# Minibinder variants against a Streptomyces NUDIX protein

The target was a NUDIX domain-containing protein from Streptomyces.

Target sequence: MTHSDIAHGQQPRTRVGALLLLTDLDGRLVLIQPRYKEGLFLVGGARHEDESPREAARRESREEIGVEVVPGRKLLDYYSPPNPRSGAEAGMNFVYDGGQLTEDQLDSITLGVDEVLAWDRIDESQLDHFTTEPHAVIFRAALEARQLSRHFDLEFARTSRGGLTLVHQADGHDDIPGLRGKRRAKGVA

Starting binder sequence: GVTFDLEGFVDAMAKGNEKDAKRIRELLEKKYKVDKKGNMQVSPEDFRELMYFLPEGKVEELFKFLS

The predicted pose of the binder on its target:
Amino acid sequence: MTHSDIAHGQQPRTRVGALLLLTDLDGRLVLIQPRYKEGLFLVGGARHEDESPREAARRESREEIGVEVVPGRKLLDYYSPPNPRSGAEAGMNFVYDGGQLTEDQLDSITLGVDEVLAWDRIDESQLDHFTTEPHAVIFRAALEARQLSRHFDLEFARTSRGGLTLVHQADGHDDIPGLRGKRRAKGVA
Amino acid sequence: GVTFDLEGFVDAMAKGNEKDAKRIRELLEKKYKVDKKGNMQVSPEDFRELMYFLPEGKVEELFKFLS
């Protein structure tokens, strides 16, 4: 018996995406252009039925760019609402730290053209030229989580025009008393 | 610039239409430098235009843009 009133076969379906924050040695984001998504995005994709999200991220790195990356710690999760236009179900997405790629690794990138059409290394300040605003929010949060040794919990909602907007962001450490550590009482500006 | 796989983009745009694939490839090769691996470098401005055409397969608008 589940903890839910919903019958086993009638529970809502949620896709799980597994993504990697990859940068070059200068801190530029290594992003790819999926065949069917607007703008450059993180390496990764949906997990298969019998694989963990970490296994999926590792597999996707091999398939999409030909460079196998072992995922590090999880930097953030984000909830994506259903997309009526694409038919995509709601998703939970995990972004793992993929580390920095060397120039030799970047030179060896070979795109899995069934899924990926292009790639580039993008400075954080230039993201608006190459991706959507909600995706840029995700990428910046992942970079911040890496830099500050934190984990972020993000939630997006669909706007009336069909786009995405961030409606919740939490630092996982701030939600657990006694684990918060030594945060300054004043802002970081 | 953004590194595109020429044949991947041609295939995605043409959606199985061989005449369109041939014409798209020809026009892209005239406009962009394509290396020995089949990669083409695309400016940020052109990247946005190419991605605008791609999801809906706006082949005729792509032809106009490339010509």
């Amino acid at each position: 018996m589940t903890h839910s009133d919903i019958a086993h076969g009638q529970q809502p379906r949620t896709r799980v995406g597994a993504l990697l924050l990859l940068t070059d040695l200068d801190g530029r984001l290594v992003l790819i252009q999926p065949r069917y998504k607007e703008g450059l995005f993180l390496v990764g994709g949906a997990r298969h039925e019998d694989e963990s999200p970490r296994e999926a991220a590792r597999r996707e790195s091999r398939e999409e760019i030909g460079v196998e990356v072992v995922p590090g710690r999880k930097l953030l999760d984000y909830y994506s609402p259903p997309n009526p236009r694409s038919g995509a179900e709601a998703g939970m997405n995990f972004v793992y730290d993929g580390g920095q790629l060397t120039e030799d690794q970047l030179d060896s990138i070979t795109l899995g053209v069934d899924e990926v059409l292009a790639w580039d290394r993008i400075d954080e300040s230039q993201l608006d030229h190459f991706t959507t605003e909600p995706h840029a929010v995700i990428f910046r949060a992942a970079l911040e989580a890496r830099q500050l040794s934190r984990h972020f919990d993000l939630e997006f909602a669909r706007t009336s025009r069909g786009g995405l907007t961030l409606v919740h962001q939490a630092d996982g450490h701030d939600d657990i008393p006694g684990l918060r550590g030594k945060r300054r009482a004043k802002g970081v500006a | 610039g953004v590194t595109f796989d020429l044949e991947g983009f041609v295939d995605a745009m043409a959606k199985g239409n061989e005449k369109d694939a041939k014409r798209i490839r020809e026009l892209l090769e005239k406009k962009y430098k394509v290396d020995k691996k089949g990669n083409m470098q695309v400016s940020p401005e052109d990247f946005r235009e190419l991605m605008y055409f791609l999801p809906e397969g706006k082949v005729e608008e792509l032809f106009k843009f490339l010509s």

All structures and binding effects described here were computed, and none was measured.

## The first strand and nearby helices

The first mutant carried F4Y in the binder's first strand, where F4 rested against target A118. Once F4Y was introduced, the predicted interaction weakened, and the starting design remained the parent, the best design so far. The mutant could not be placed reliably on the target, though the added hydroxyl may have been hard to accommodate at a nonpolar contact.

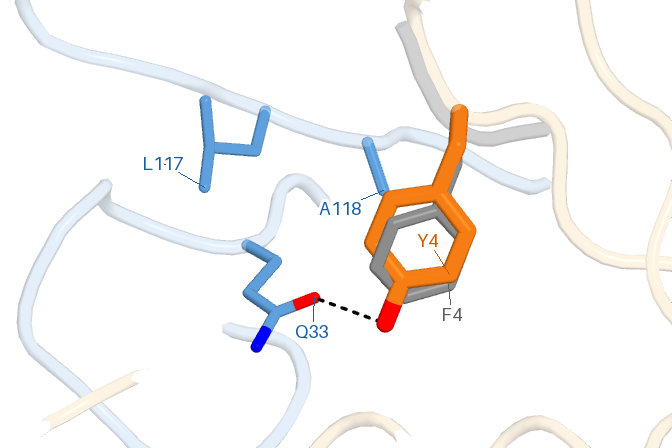
Binder substitution F4Y, with the old side chain in gray, the new one in orange, and target Q33, L117 and A118 in blue. Only one of the repeated predictions is pictured each time, with dashes for its possible hydrogen bonds; the text goes by what most predictions agree on, which may be fewer bonds.

A12V/R48K changed binder A12, which lay against target R35 and L117 from helix 1, and R48, which grazed target H129 from helix 3. Judged against the parent, the pair made no appreciable difference to predicted binding and was not kept. V12 touched the same two residues and K48 found no lasting partner, suggesting that these conservative changes offered the target little new.

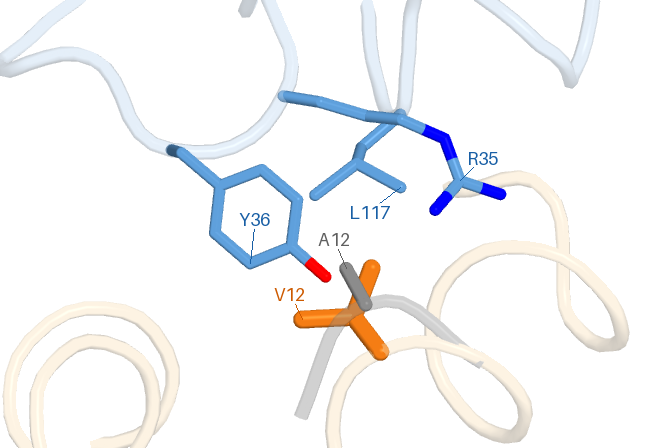
Binder substitution A12V beside target R35, Y36 and L117.

V2L/M51F replaced binder V2, which contacted target D120 and F130, and M51, which met target Q33. In this model, the pair appeared to leave the binder worse at binding, and it was dropped. No dependable bound arrangement emerged. Either larger side chain might have crowded the interface, but their effects could not be separated.

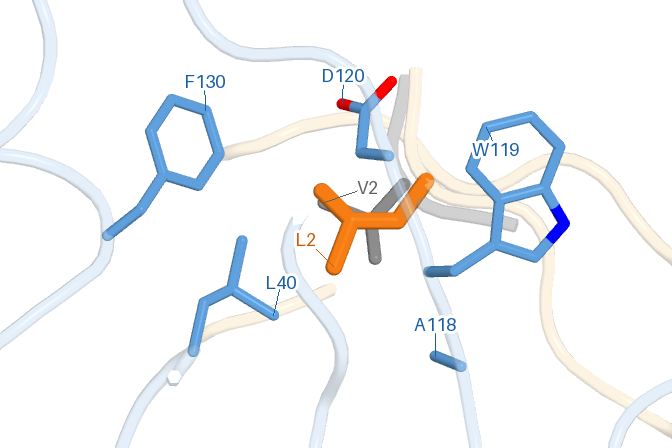
Binder substitution V2L among target L40, A118, W119, D120 and F130.

V2I/F4V altered two strand residues together, V2 beside target D120 and F130, and F4 beside target A118. Against the target, this variant was predicted to perform worse than the parent and was set aside. Its position on the target was too uncertain for contacts to explain the loss.

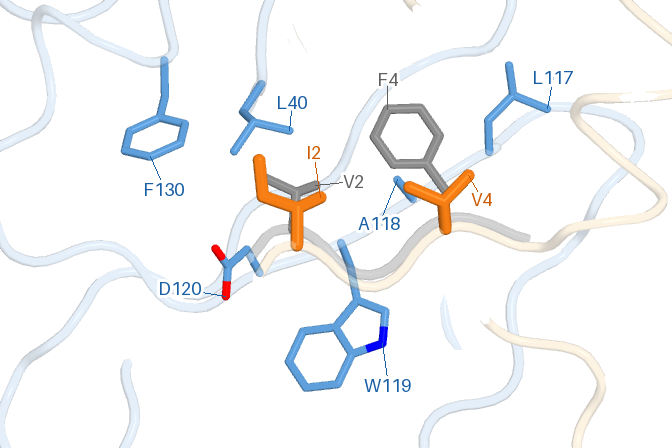
Binder substitutions V2I/F4V with target L40, L117, A118, W119, D120 and F130.

D5N exchanged an acid for its neutral amide at a strand residue that touched target V113 and shared a backbone hydrogen bond with target L117. Predicted binding with D5N improved greatly, and this mutant became the parent. N5 made the same contacts, so they did not explain the gain. One plausible reason was that a neutral side chain costs less to withdraw from water than a carboxylate with no positive partner.

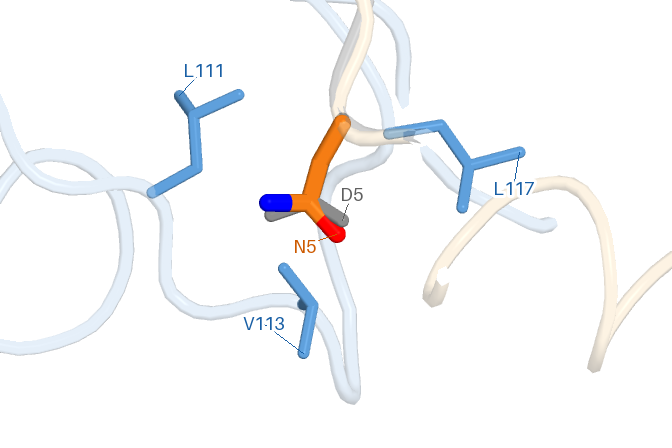
Binder substitution D5N near target L111, V113 and L117.

V2A shortened the binder side chain lying against target D120 and F130. Once V2A was introduced, the modelled interaction weakened, so valine stayed. A2 reached D120 but not F130. Binder P44 also lost F130 while R48 and M51 gained it, and A12 left target R35 and L117. Valine's bulk probably helped to seat the binder as a whole.

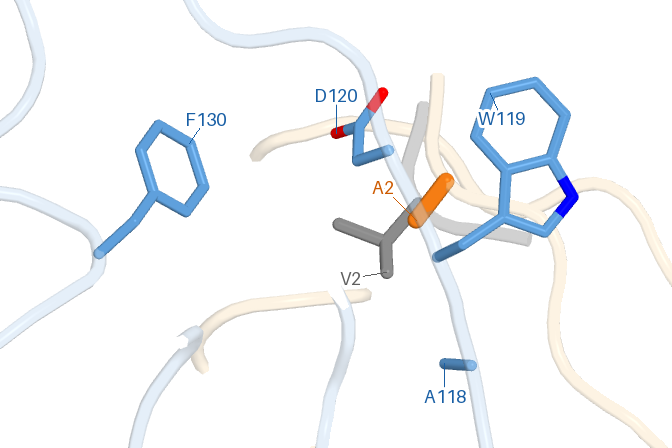
Binder substitution V2A with target A118, W119, D120 and F130.

## The helix faces

D11W put a large aromatic residue in helix 1, where binder D11 formed a salt bridge with target R35. Judged against the parent, D11W diminished predicted binding and was not carried forward. W11 only brushed the arginine. Tryptophan can stack against arginine, but here it apparently supplied nothing to replace the charge pair.

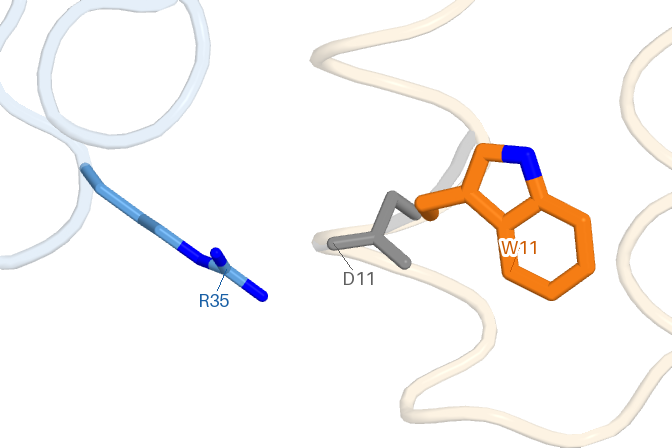
Binder substitution D11W opposite target R35.

R48L/P55F changed two residues of helix 3: R48 had marginal contact with target H129, and P55 had no consistent partner. In this model, the pair appeared to leave the binder far better at binding, and both entered the parent. L48 remained marginal, whereas F55 lay along the target loop of R35, Y36, K37 and E38. Elsewhere, target L117 traded binder A12 for F4, and V2 lost target F130. The ring's broad contact was the likeliest source of the gain, although neither substitution was tested alone.

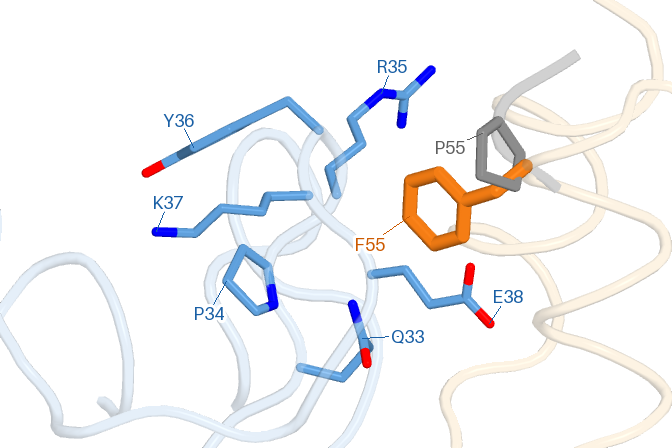
Binder substitution P55F beside target Q33, P34, R35, Y36, K37 and E38.

L48D placed an acid where the binder's leucine skimmed target H129. Against the target, the variant was predicted to perform on par with the parent, which kept L48. D48 leaned on H129 and hydrogen-bonded to it, and binder P44 reached that histidine too. The new bond may have done little more than replace bonds to water at the edge of the interface.

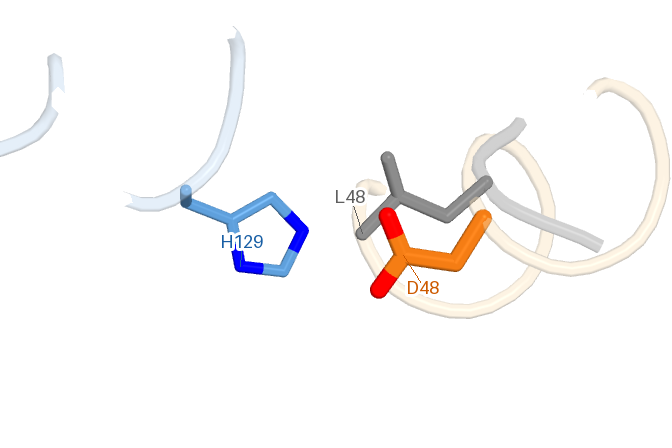
Binder substitution L48D next to target H129.

## Side chains along the paired strand

V2N introduced a polar amide at binder V2, which in this parent contacted only target D120. Predicted binding with V2N worsened sharply, and the substitution was discarded. N2 made a backbone-mediated hydrogen bond with D120, but binder P44 lost target F130, binder K37 lost a hydrogen bond to the target I109 backbone, and F47 picked up target W119 and D120. As with alanine, the scattered changes suggested that seating depended on enough nonpolar bulk at position 2.

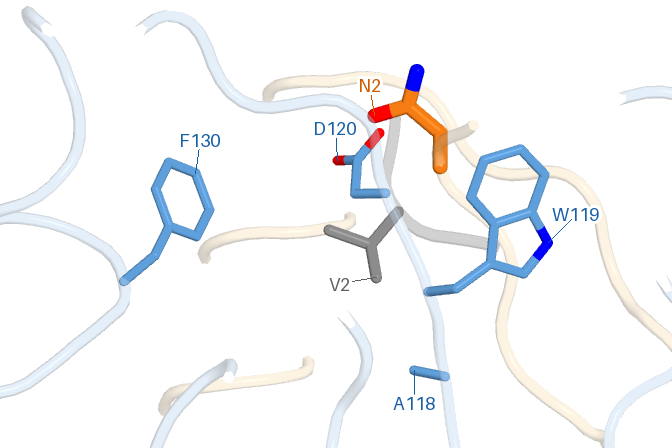
Binder substitution V2N with target A118, W119, D120 and F130.

F4V, now on its own, removed the ring that lay against target L117 and A118. Once F4V was introduced, the predicted interaction strengthened, and the mutant became the parent. V4 kept A118, while binder A12 regained L117 and F55 extended to target Q33. A compact, β-branched residue suits a strand and may have let the helices settle closer. The earlier loss with V2I/F4V had involved a second substitution and a different parent, so the benefit probably depended on context.

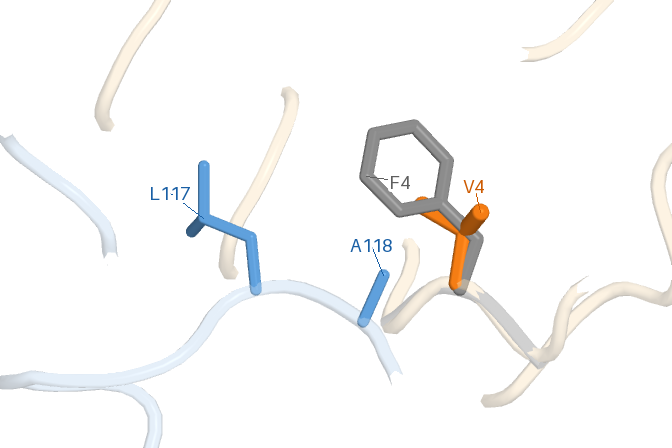
Binder substitution F4V beside target L117 and A118.

N5S shortened the binder residue that touched target V113 and paired with the backbone of target L117. Judged against the parent, N5S left predicted binding essentially unchanged, and N5 stayed. S5 retained the backbone hydrogen bond but no longer reached V113. This fitted the idea that being uncharged mattered more here than asparagine's particular shape.

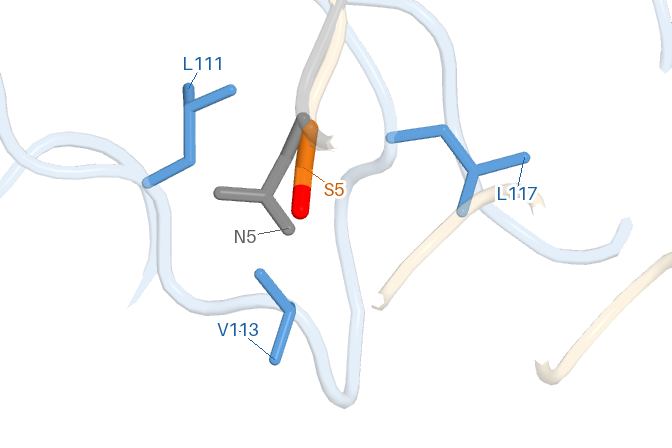
Binder substitution N5S near target L111, V113 and L117.

## Loops, chain ends and helix 3

K37A/F55L changed binder K37, a loop residue hydrogen-bonded to the backbone of target D107 and I109, and binder F55, which covered target Q33 and R35 through E38. In this model, the pair appeared to leave the binder worse at binding, and neither was kept. A37 made no persistent contact, L55 reached only target Y36 and E38, and binder F47 lost target F130. The missing hydrogen bonds, the smaller footprint on the loop, or both could have been responsible.

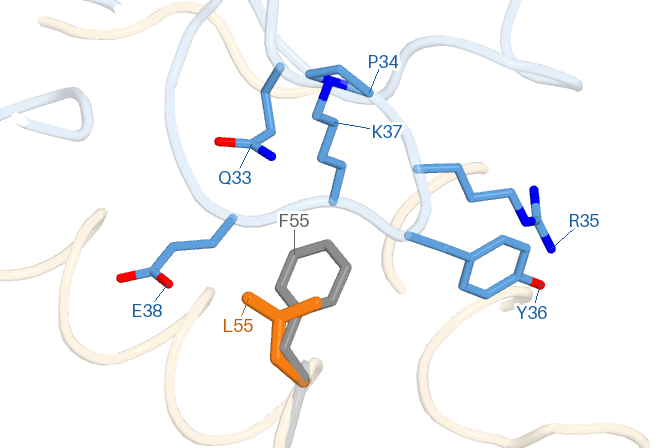
Binder substitution F55L beside target Q33, P34, R35, Y36, K37 and E38.

G1M/S67K altered the binder's two ends, where G1 grazed target D120 and S67 had no regular partner. Against the target, the variant was computed to perform about as well as the parent and was not adopted. M1 still only grazed D120 and K67 stayed free, so both ends seemed peripheral to the interface.

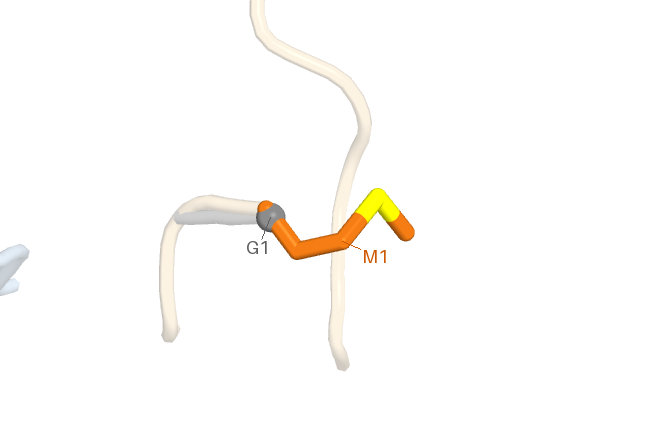
Binder substitution G1M, with no target residue near enough to be drawn.

M51D put a short acid in helix 3, where the binder's methionine rested against target Q33. Predicted binding with M51D worsened greatly, so methionine was retained. D51 hydrogen-bonded to the backbone of target G39 but pressed against the likewise negative target E38. Binder A12 and F47 also lost target L117 and A118, respectively. Charge repulsion and lost packing probably outweighed the new bond.

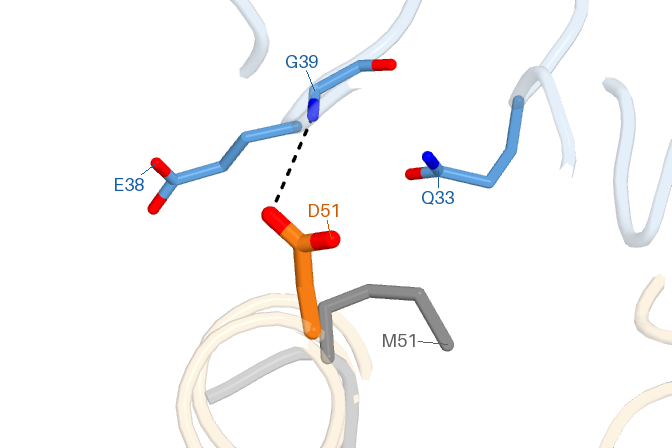
Binder substitution M51D among target Q33, E38 and G39.

## The start of the strand

V2I, this time alone, added one carbon to the binder valine that contacted target D120. Once V2I was introduced, the predicted interaction persisted at about the same strength, and V2 stayed. I2 touched target F130 as well as D120. Valine apparently already provided enough branched, nonpolar bulk.

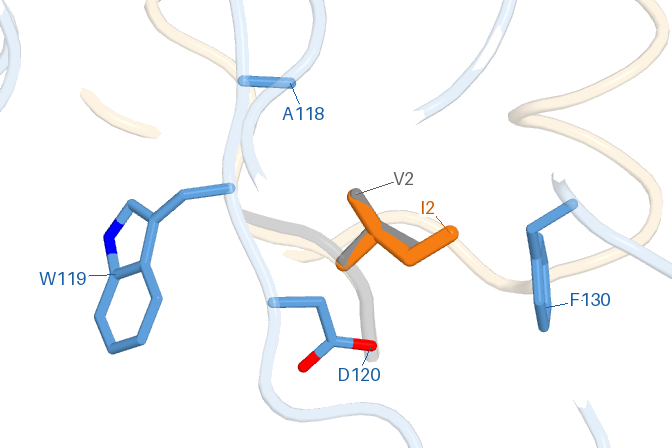
Binder substitution V2I with target A118, W119, D120 and F130.

## The whole interface

The best design carried F4V/D5N/R48L/P55F. It was predicted to bind far better than the starting design, with a confidently modelled interface.

Final binder sequence: GVTVNLEGFVDAMAKGNEKDAKRIRELLEKKYKVDKKGNMQVSPEDFLELMYFLFEGKVEELFKFLS

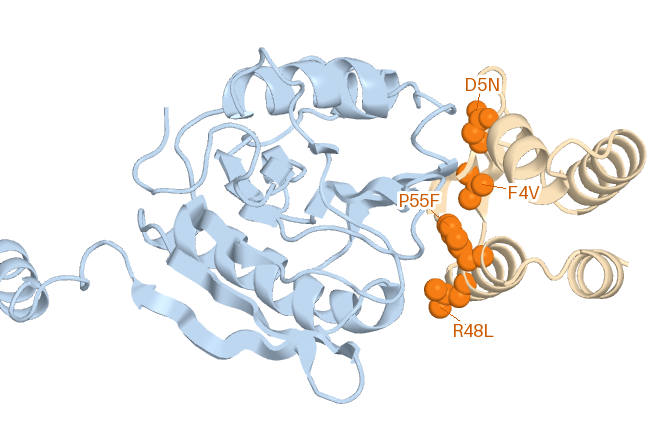
The final complex, with the target in pale blue, the binder in pale orange and the side chains that differ from the start as orange spheres.

The predictions favored a binder strand paired with the target's, through backbone hydrogen bonds from binder T3 to target W119 and from binder position 5 to target L117. Along that strand they favored valine or isoleucine at position 2, a compact valine at 4 in the later background, and an uncharged asparagine or serine at 5.

Around the strand, the favored binder had an acid at 11 for target R35, a small nonpolar residue at 12, methionine at 51 against target Q33, and P44 and F47 against target F130, though these last two were never varied. Phenylalanine at 55 covered the target loop from R35 to E38, and lysine at binder position 37 reached the backbone of target D107 and I109; support for both came only from double mutants. Position 48 and the chain ends tolerated the changes tried.

The predictions argued against a very small or polar residue at binder position 2, tyrosine at 4, aspartate at 5, tryptophan in place of the salt bridge at 11, and an acid at 51 beside target E38.